Client: What are the two sequences?

Consultant: The target is a YqbH/XkdH family protein from Rhodococcus, possibly one domain of it: MLLRHTCAVKRAVPVGTNGRKEKQQLYASVKSLFIPMPTRAEMENQFSPGTAYDVYFPSTADIKTGDQLVWDGDIFNVRAVRSYKVPRIAHKHVLATREAF

The starting design is a 94-residue minibinder: SEEEEEELEEKDFKKLLKYTNEIINAAYENEENLPEVVLKQIKKKVKKLKTPKSKKMFLIIVINRLPMEYPEIKEVFKKDGYSDFLYEEEEEEQ

Client: Where does the binder sit?

Consultant: Its third helix lies across target Leu2, Ile35, Pro38, Tyr56, Tyr84, Ile89 and His91, while its tail forms backbone hydrogen bonds with the target strand bearing Val81 and Ser83. All the structures and outcomes here are predicted by a model, not measured, and real binding may differ.

Client: Taking the start as the running best, what happens with tryptophan in place of binder Ile61 and glutamine in place of Tyr87?

Consultant: That design is disfavored by the calculation. Ile61, in the third helix, rests on target Tyr56. Tyr87, in the tail, lies against target Tyr56, Ser83, Tyr84, His91 and His93 and hydrogen-bonds to His91. Tryptophan may be too bulky, and glutamine lacks the flat ring, but the variant cannot be placed reliably and neither swap can be singled out.

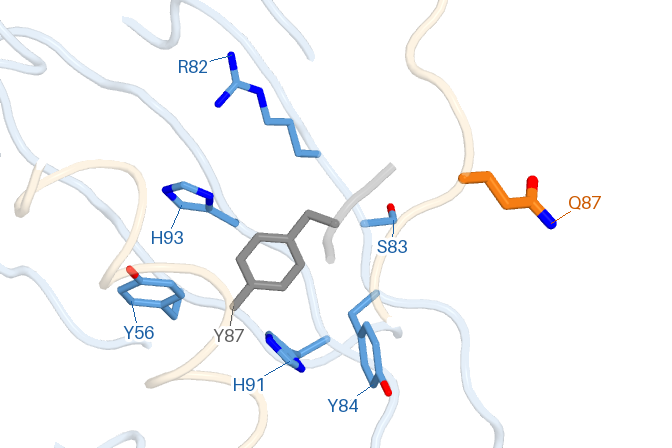
Glutamine in place of Tyr87 on the earlier pose, near target Tyr56, Tyr84, His91 and His93, with the old side chain gray, the new one orange and target residues blue. Only one of the repeated predictions is pictured each time, with dashes for its possible hydrogen bonds; a bond that most other predictions lack is treated as absent in the text.

Client: And methionine in place of Arg65, with histidine in place of Met68?

Consultant: This pair is expected to hurt. Both sit in the third helix, where Arg65 touches target Ile35, hydrogen-bonds to the Pro36 backbone and forms a salt bridge with Asp54. Met68 leans on target Pro38 and Ala41. The new pose is uncertain, though methionine cannot supply arginine's charge and histidine is more polar than the residue it replaces.

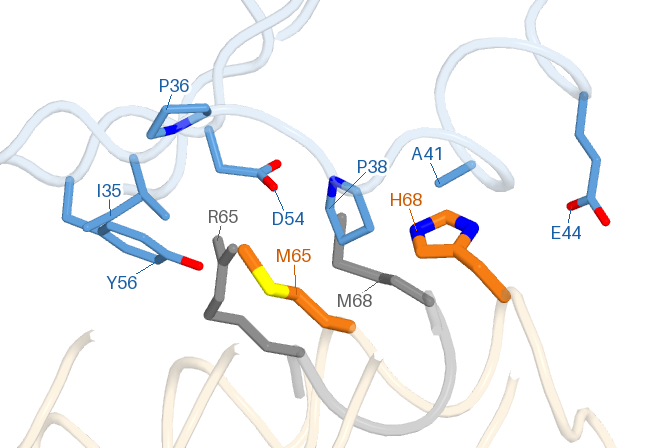
Methionine in place of Arg65 and histidine in place of Met68, near target Ile35, Pro36, Pro38, Ala41 and Asp54.

Client: What about asparagine in place of Glu90?

Consultant: The prediction is essentially unchanged, so the start stays. This tail glutamate lies along target Val81, Arg82 and Ser83, with a backbone hydrogen bond to Val81 and another bond to Ser83. Asparagine only grazes Val81 and Arg82, which suggests those contacts add little.

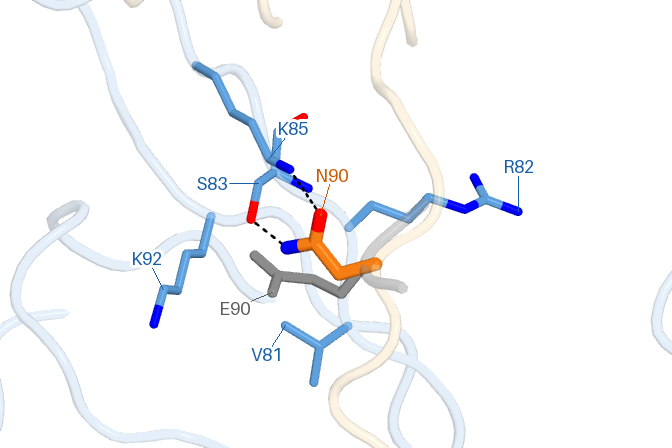
Asparagine in place of Glu90, beside target Val81, Arg82 and Ser83.

Client: Suppose we take aspartate in place of Glu69 and serine in place of Asp84.

Consultant: That is a predicted loss. Glu69, late in the third helix, touches target Pro38 and hydrogen-bonds through its backbone to Arg40, while the loop residue Asp84 just brushes target Tyr84. No dependable pose emerges. Aspartate suits helices less well than glutamate, which may contribute.

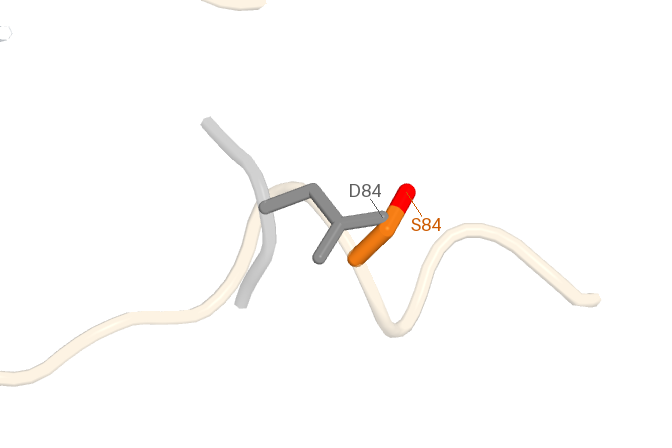
Serine in place of Asp84 on the earlier pose, with no target residue close enough to draw.

Client: How does aspartate in place of Glu93 fare?

Consultant: The calculation is indifferent, and the swap is not kept. Near the tail's tip, Glu93 hardly reaches target Thr65, and the shorter aspartate makes no lasting contact. There seems to be little to lose.

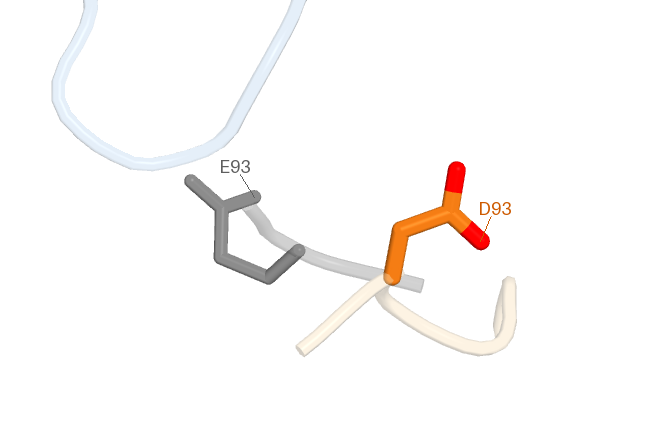
Aspartate in place of Glu93, with the old binder laid onto the new pose and no target residue near enough to show.

Client: And histidine in place of Glu90?

Consultant: It is expected neither to help nor to hurt, and the start remains. Histidine lies against target Ser83 but gives up glutamate's hydrogen bonds and its contacts with Val81 and Arg82. Together with asparagine, this suggests the position needs no negative charge.

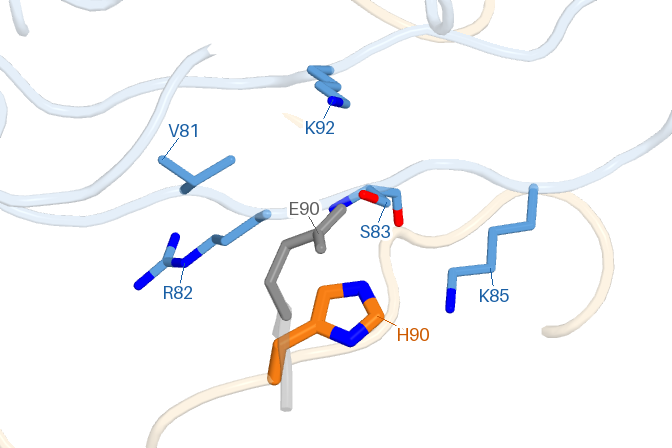
Histidine in place of Glu90, next to target Val81, Arg82 and Ser83.

Client: What does valine in place of Tyr87 do?

Consultant: It is predicted to destabilize the complex, and the binder's placement becomes unclear. This time the swap stands alone, so the loss belongs to position 87. Short, branched valine probably cannot span the target's cluster of Tyr56, Tyr84, His91 and His93, and it has no hydroxyl to offer His91.

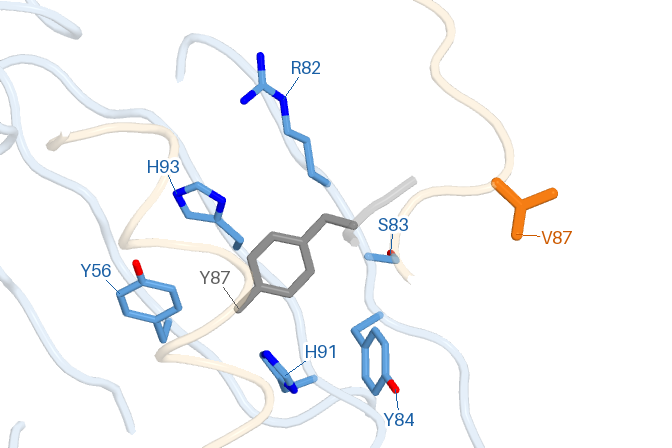
Valine in place of Tyr87 on the earlier pose, among target Tyr56, Tyr84, His91 and His93.

Client: Consider asparagine in place of Arg65 and aspartate in place of Glu88.

Consultant: The calculation disfavors them and settles on no convincing pose. Asparagine lacks the length and charge of arginine for pairing with target Asp54. Glu88, in the tail, bonds backbone to backbone with target Ser83, which aspartate could do in principle. That makes position 65 the likelier cause, though it is not isolated.

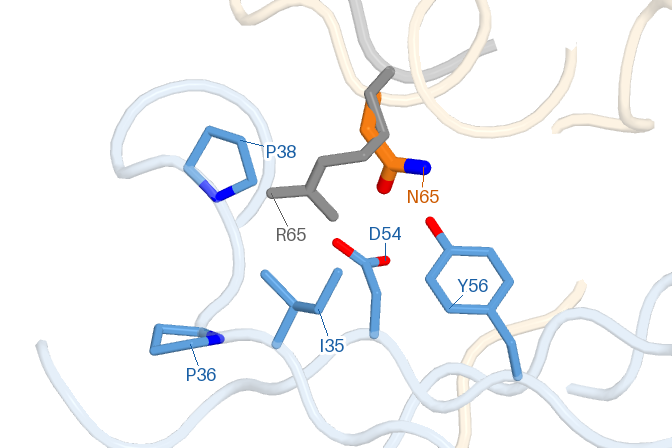
Asparagine in place of Arg65 on the earlier pose, near target Ile35, Pro36 and Asp54.

Client: How about phenylalanine in place of Met57, with aspartate in place of Glu69?

Consultant: A loss is predicted, with no trustworthy pose. Met57, in the third helix, fits against target Leu2 and His91, where a rigid ring may adapt less well. But the aspartate, which replaces a residue touching target Pro38 and Arg40, also appears in an earlier losing design and could be responsible.

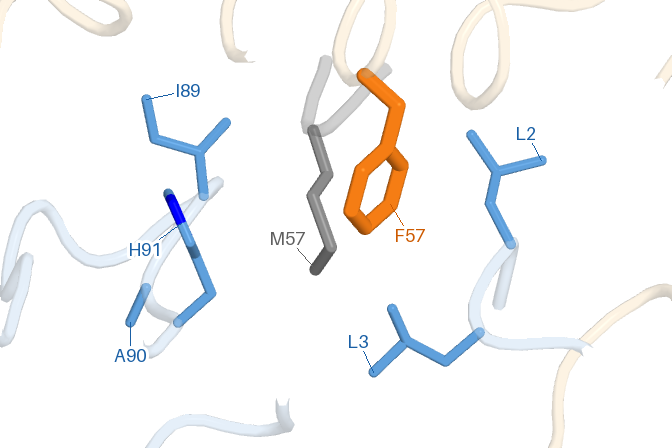
Phenylalanine in place of Met57, near target Leu2, Leu3, Ile89 and His91.

Client: What comes of alanine in place of Leu17?

Consultant: It is predicted to stabilize the complex, and this design becomes the running best. Neither side chain at this first-helix position holds a contact with the target, and binder Glu9 loses its salt bridge with target Arg88. The contacts do not explain the gain.

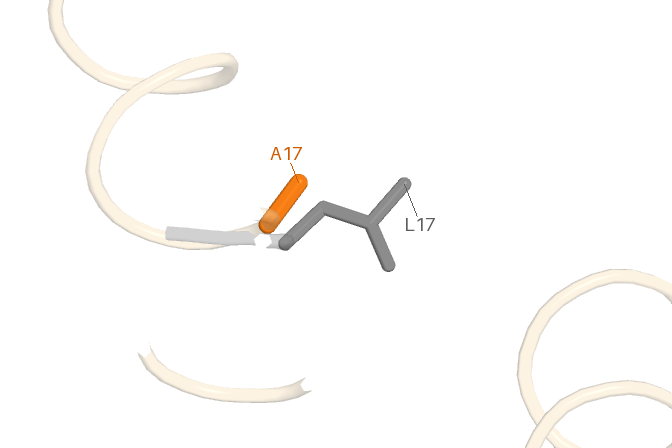
Alanine in place of Leu17, with no target residue within drawing range.

Client: On that design, what about isoleucine in place of Asp84 and leucine in place of Tyr87?

Consultant: These are expected to hurt badly. In the running best, Asp84 makes a backbone hydrogen bond to target Tyr84, and Tyr87 holds its aromatic cluster and also touches target Arg82. The variant has no reliable pose. Leucine, like valine, lacks the ring and hydroxyl, though the isoleucine may share the blame.

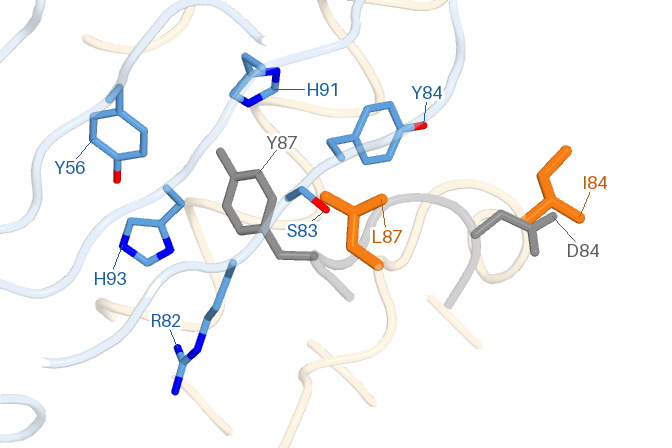
Leucine in place of Tyr87 and isoleucine in place of Asp84 on the earlier pose, near target Tyr56, Tyr84, His91 and His93.

Client: And histidine in place of Leu16, with phenylalanine in place of Met68?

Consultant: The design is disfavored by the calculation. Position 16, in the first helix, loses its faint touch on target Ile89. Met68 sits against target Pro38, Ala41 and Asp54, whereas phenylalanine merely skims Glu44, Asn45 and Arg82. The binder shifts, bringing its Glu10 to target Arg4 and its Phe13 to target Leu33, but its Leu49 and Met57 leave target Leu2. The new contacts apparently fail to compensate.

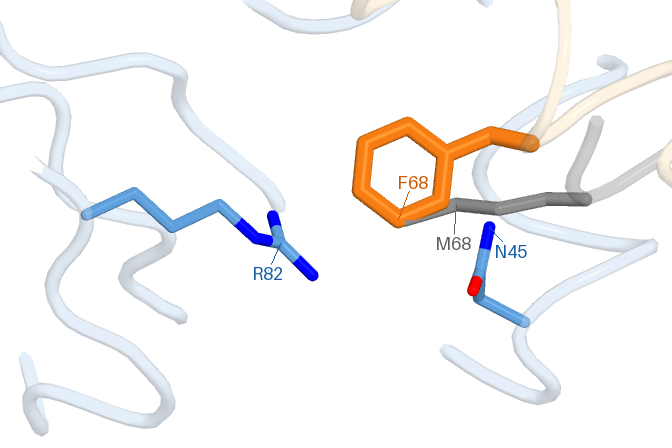
Phenylalanine in place of Met68, near target Asn45 and Arg82, with the old binder laid onto the new pose.

Client: What happens with alanine in place of Glu69 and phenylalanine in place of Glu93?

Consultant: That is a large predicted gain, and both swaps join Ala17 in the running best. The binder moves, and position 69 trades target Pro38 for Glu44. Small, uncharged alanine plausibly suits that acidic neighbor better than glutamate would. Phe93 only brushes target Thr65, where Glu93 has no lasting contact, but neither swap is tested alone.

Elsewhere, binder Glu7 and Leu8 hydrogen-bond to the backbone of target Met1 and Leu2, and binder Glu10 forms a salt bridge with target Arg4. Binder Leu49 and Met57 again leave target Leu2.

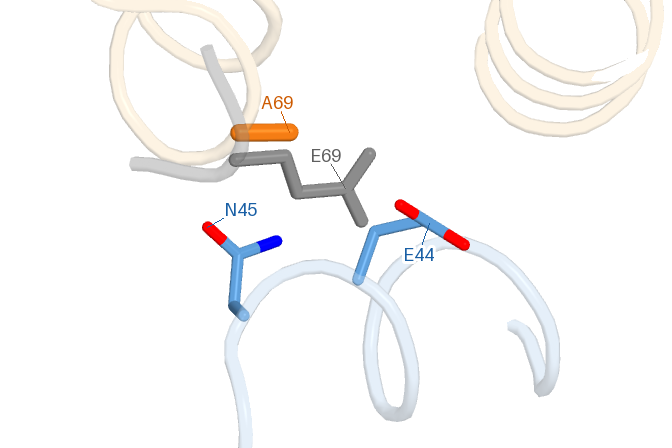
Alanine in place of Glu69, near target Glu44 and Asn45, with the old binder laid onto the new pose.

Client: From there, what about glutamine in place of Arg65 and tyrosine in place of Phe85?

Consultant: They are predicted to destabilize the complex severely. Arg65 now lies on target Met37 and still pairs with Asp54, while glutamine touches Pro38 and loses the salt bridge. Either ring at loop position 85 just grazes target Tyr84. Binder Met68 and Ala69 pick up contacts, but the bonds to target Met1 and Leu2 disappear. The missing charge is the natural suspect, although every swap at 65 so far comes with a partner.

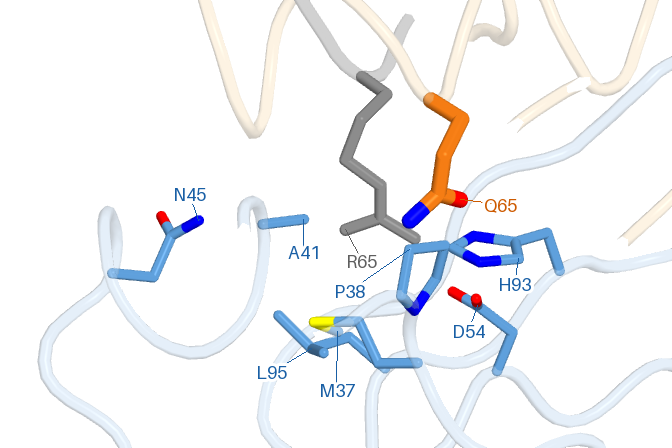
Glutamine in place of Arg65, near target Met37, Pro38 and Asp54.

Client: How do valine in place of Lys18 and tryptophan in place of Asn25 fare?

Consultant: The calculation strongly disfavors them and cannot place the binder with confidence. Both are in the first helix. Lys18 has no regular target partner, but Asn25 lies against target Arg40 and hydrogen-bonds to it. Tryptophan is much larger and has no oxygen to accept that bond, while valine may weaken the helix.

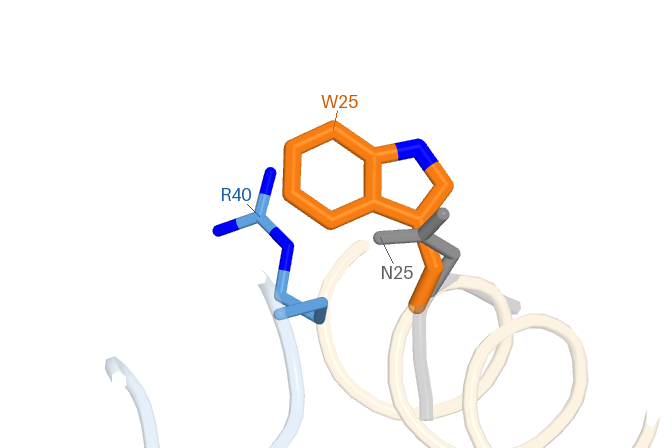
Tryptophan in place of Asn25 on the earlier pose, beside target Arg40.

Client: And methionine in place of Asn25, with lysine in place of Glu89?

Consultant: A heavy loss is predicted, and the pose is unresolved. Methionine is a poor substitute for asparagine's hydrogen bond to target Arg40. In the tail, Glu89 forms a salt bridge with target Arg82, so lysine would put like charges together. Either swap could account for it.

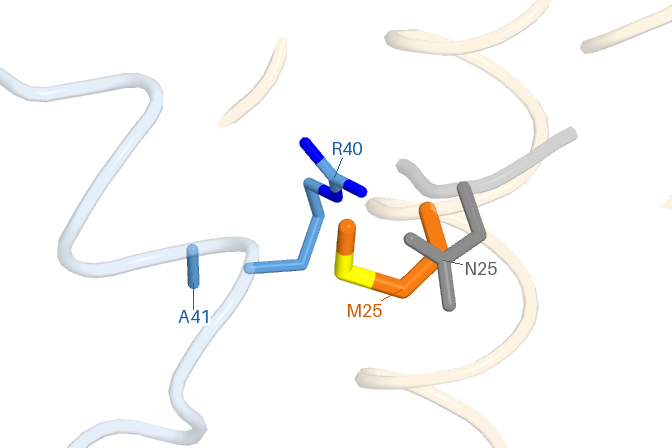
Methionine in place of Asn25 on the earlier pose, near target Arg40 and Ala41.

Client: What about proline in place of Ile24?

Consultant: It is expected to hurt greatly, with no credible pose. Ile24 sits against target Arg40, Ala41 and Glu44. Proline shrinks that contact surface and lacks the backbone hydrogen a helix needs, so the loss may reflect a distorted first helix as much as missing contacts.

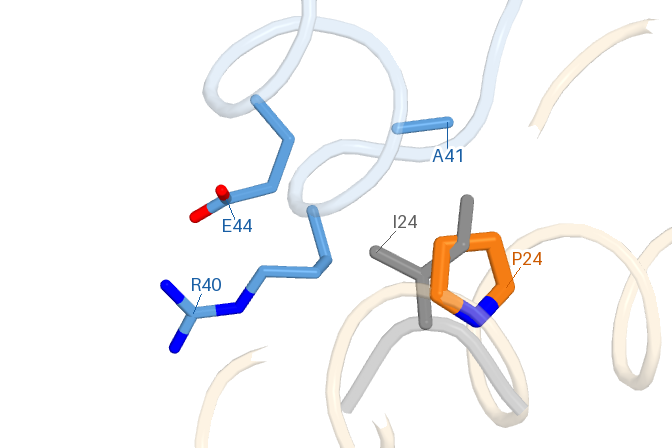
Proline in place of Ile24 on the earlier pose, facing target Arg40, Ala41 and Glu44.

Client: Suppose we use serine in place of Phe13 and glycine in place of Ala27.

Consultant: That design is strongly disfavored by the calculation, and its placement is doubtful. Phe13, in the first helix, covers a hydrophobic patch of target Met1, Leu33, Ile35 and Tyr56, which small, polar serine would probably leave bare. Ala27 makes no sustained target contact, but glycine could loosen the same helix.

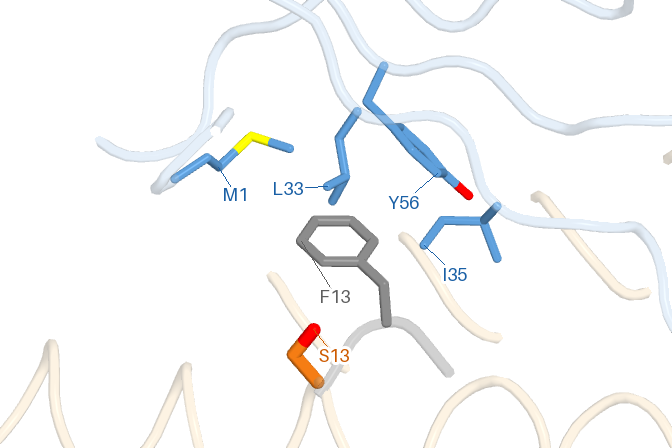
Serine in place of Phe13 on the earlier pose, facing target Met1, Leu33, Ile35 and Tyr56.

Client: And proline in place of Phe13?

Consultant: This too is a large predicted loss, without a dependable pose. Like serine, proline removes the ring from that patch, which points to a need for hydrophobic bulk. It may also disturb the helix, so the two effects cannot be separated.

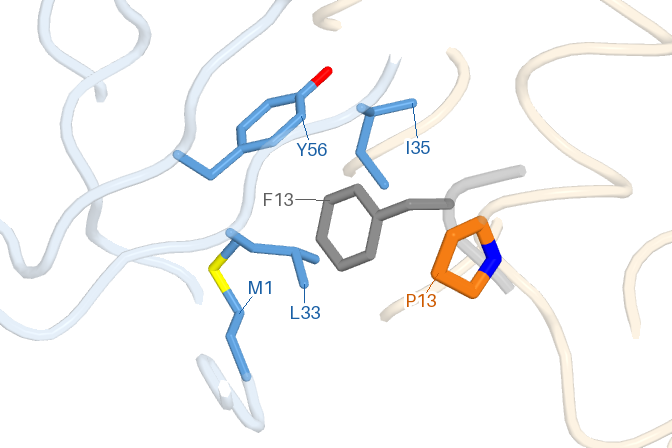
Proline in place of Phe13 on the earlier pose, near target Met1, Leu33, Ile35 and Tyr56.

Client: Which design is best overall?

Consultant: The one with Ala17, Ala69 and Phe93, a large predicted gain over the start, with a confidently modelled interface: SEEEEEELEEKDFKKLAKYTNEIINAAYENEENLPEVVLKQIKKKVKKLKTPKSKKMFLIIVINRLPMAYPEIKEVFKKDGYSDFLYEEEEEFQ

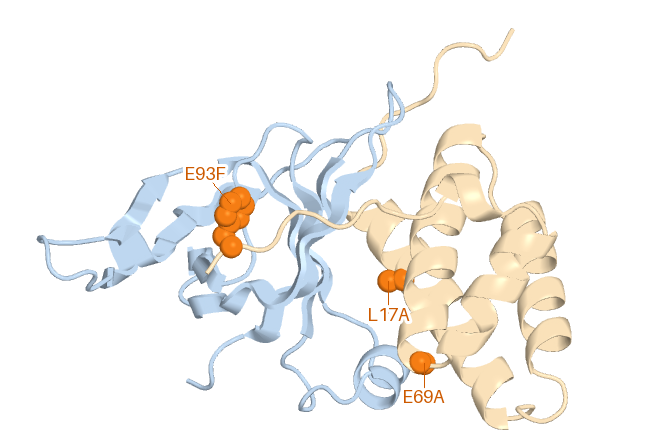
The final complex, with the target pale blue, the binder pale orange and the side chains that differ from the start as orange spheres.

Client: So what does this target want from a binder?

Consultant: The predictions favor two aromatic anchors: binder Tyr87 against target Tyr84, His91 and His93, and binder Phe13 on target Met1, Leu33, Ile35 and Tyr56. Hydrophobic Met57 and Ile60 of the binder add cover around target His91, and backbone hydrogen bonds hold the binder's two ends to target Leu2, Val81 and Ser83.

They also favor matched polar partners, though this rests on paired swaps: binder Arg65 with target Asp54, binder Glu89 with target Arg82, and binder Asn25, beside Ile24, with target Arg40. Alanine suits binder positions 17 and 69, which in the final pose meet target Pro38 and Glu44. Positions 90 and 93 look tolerant, at least in the starting design.

The calculation argues against shrinking either anchor, neutralizing or reversing the charges at 65 and 89, and putting proline in the first helix. Aspartate at 69 and bulky rings at 25, 57, 61 or 68 also warrant caution, though each appears only alongside another swap.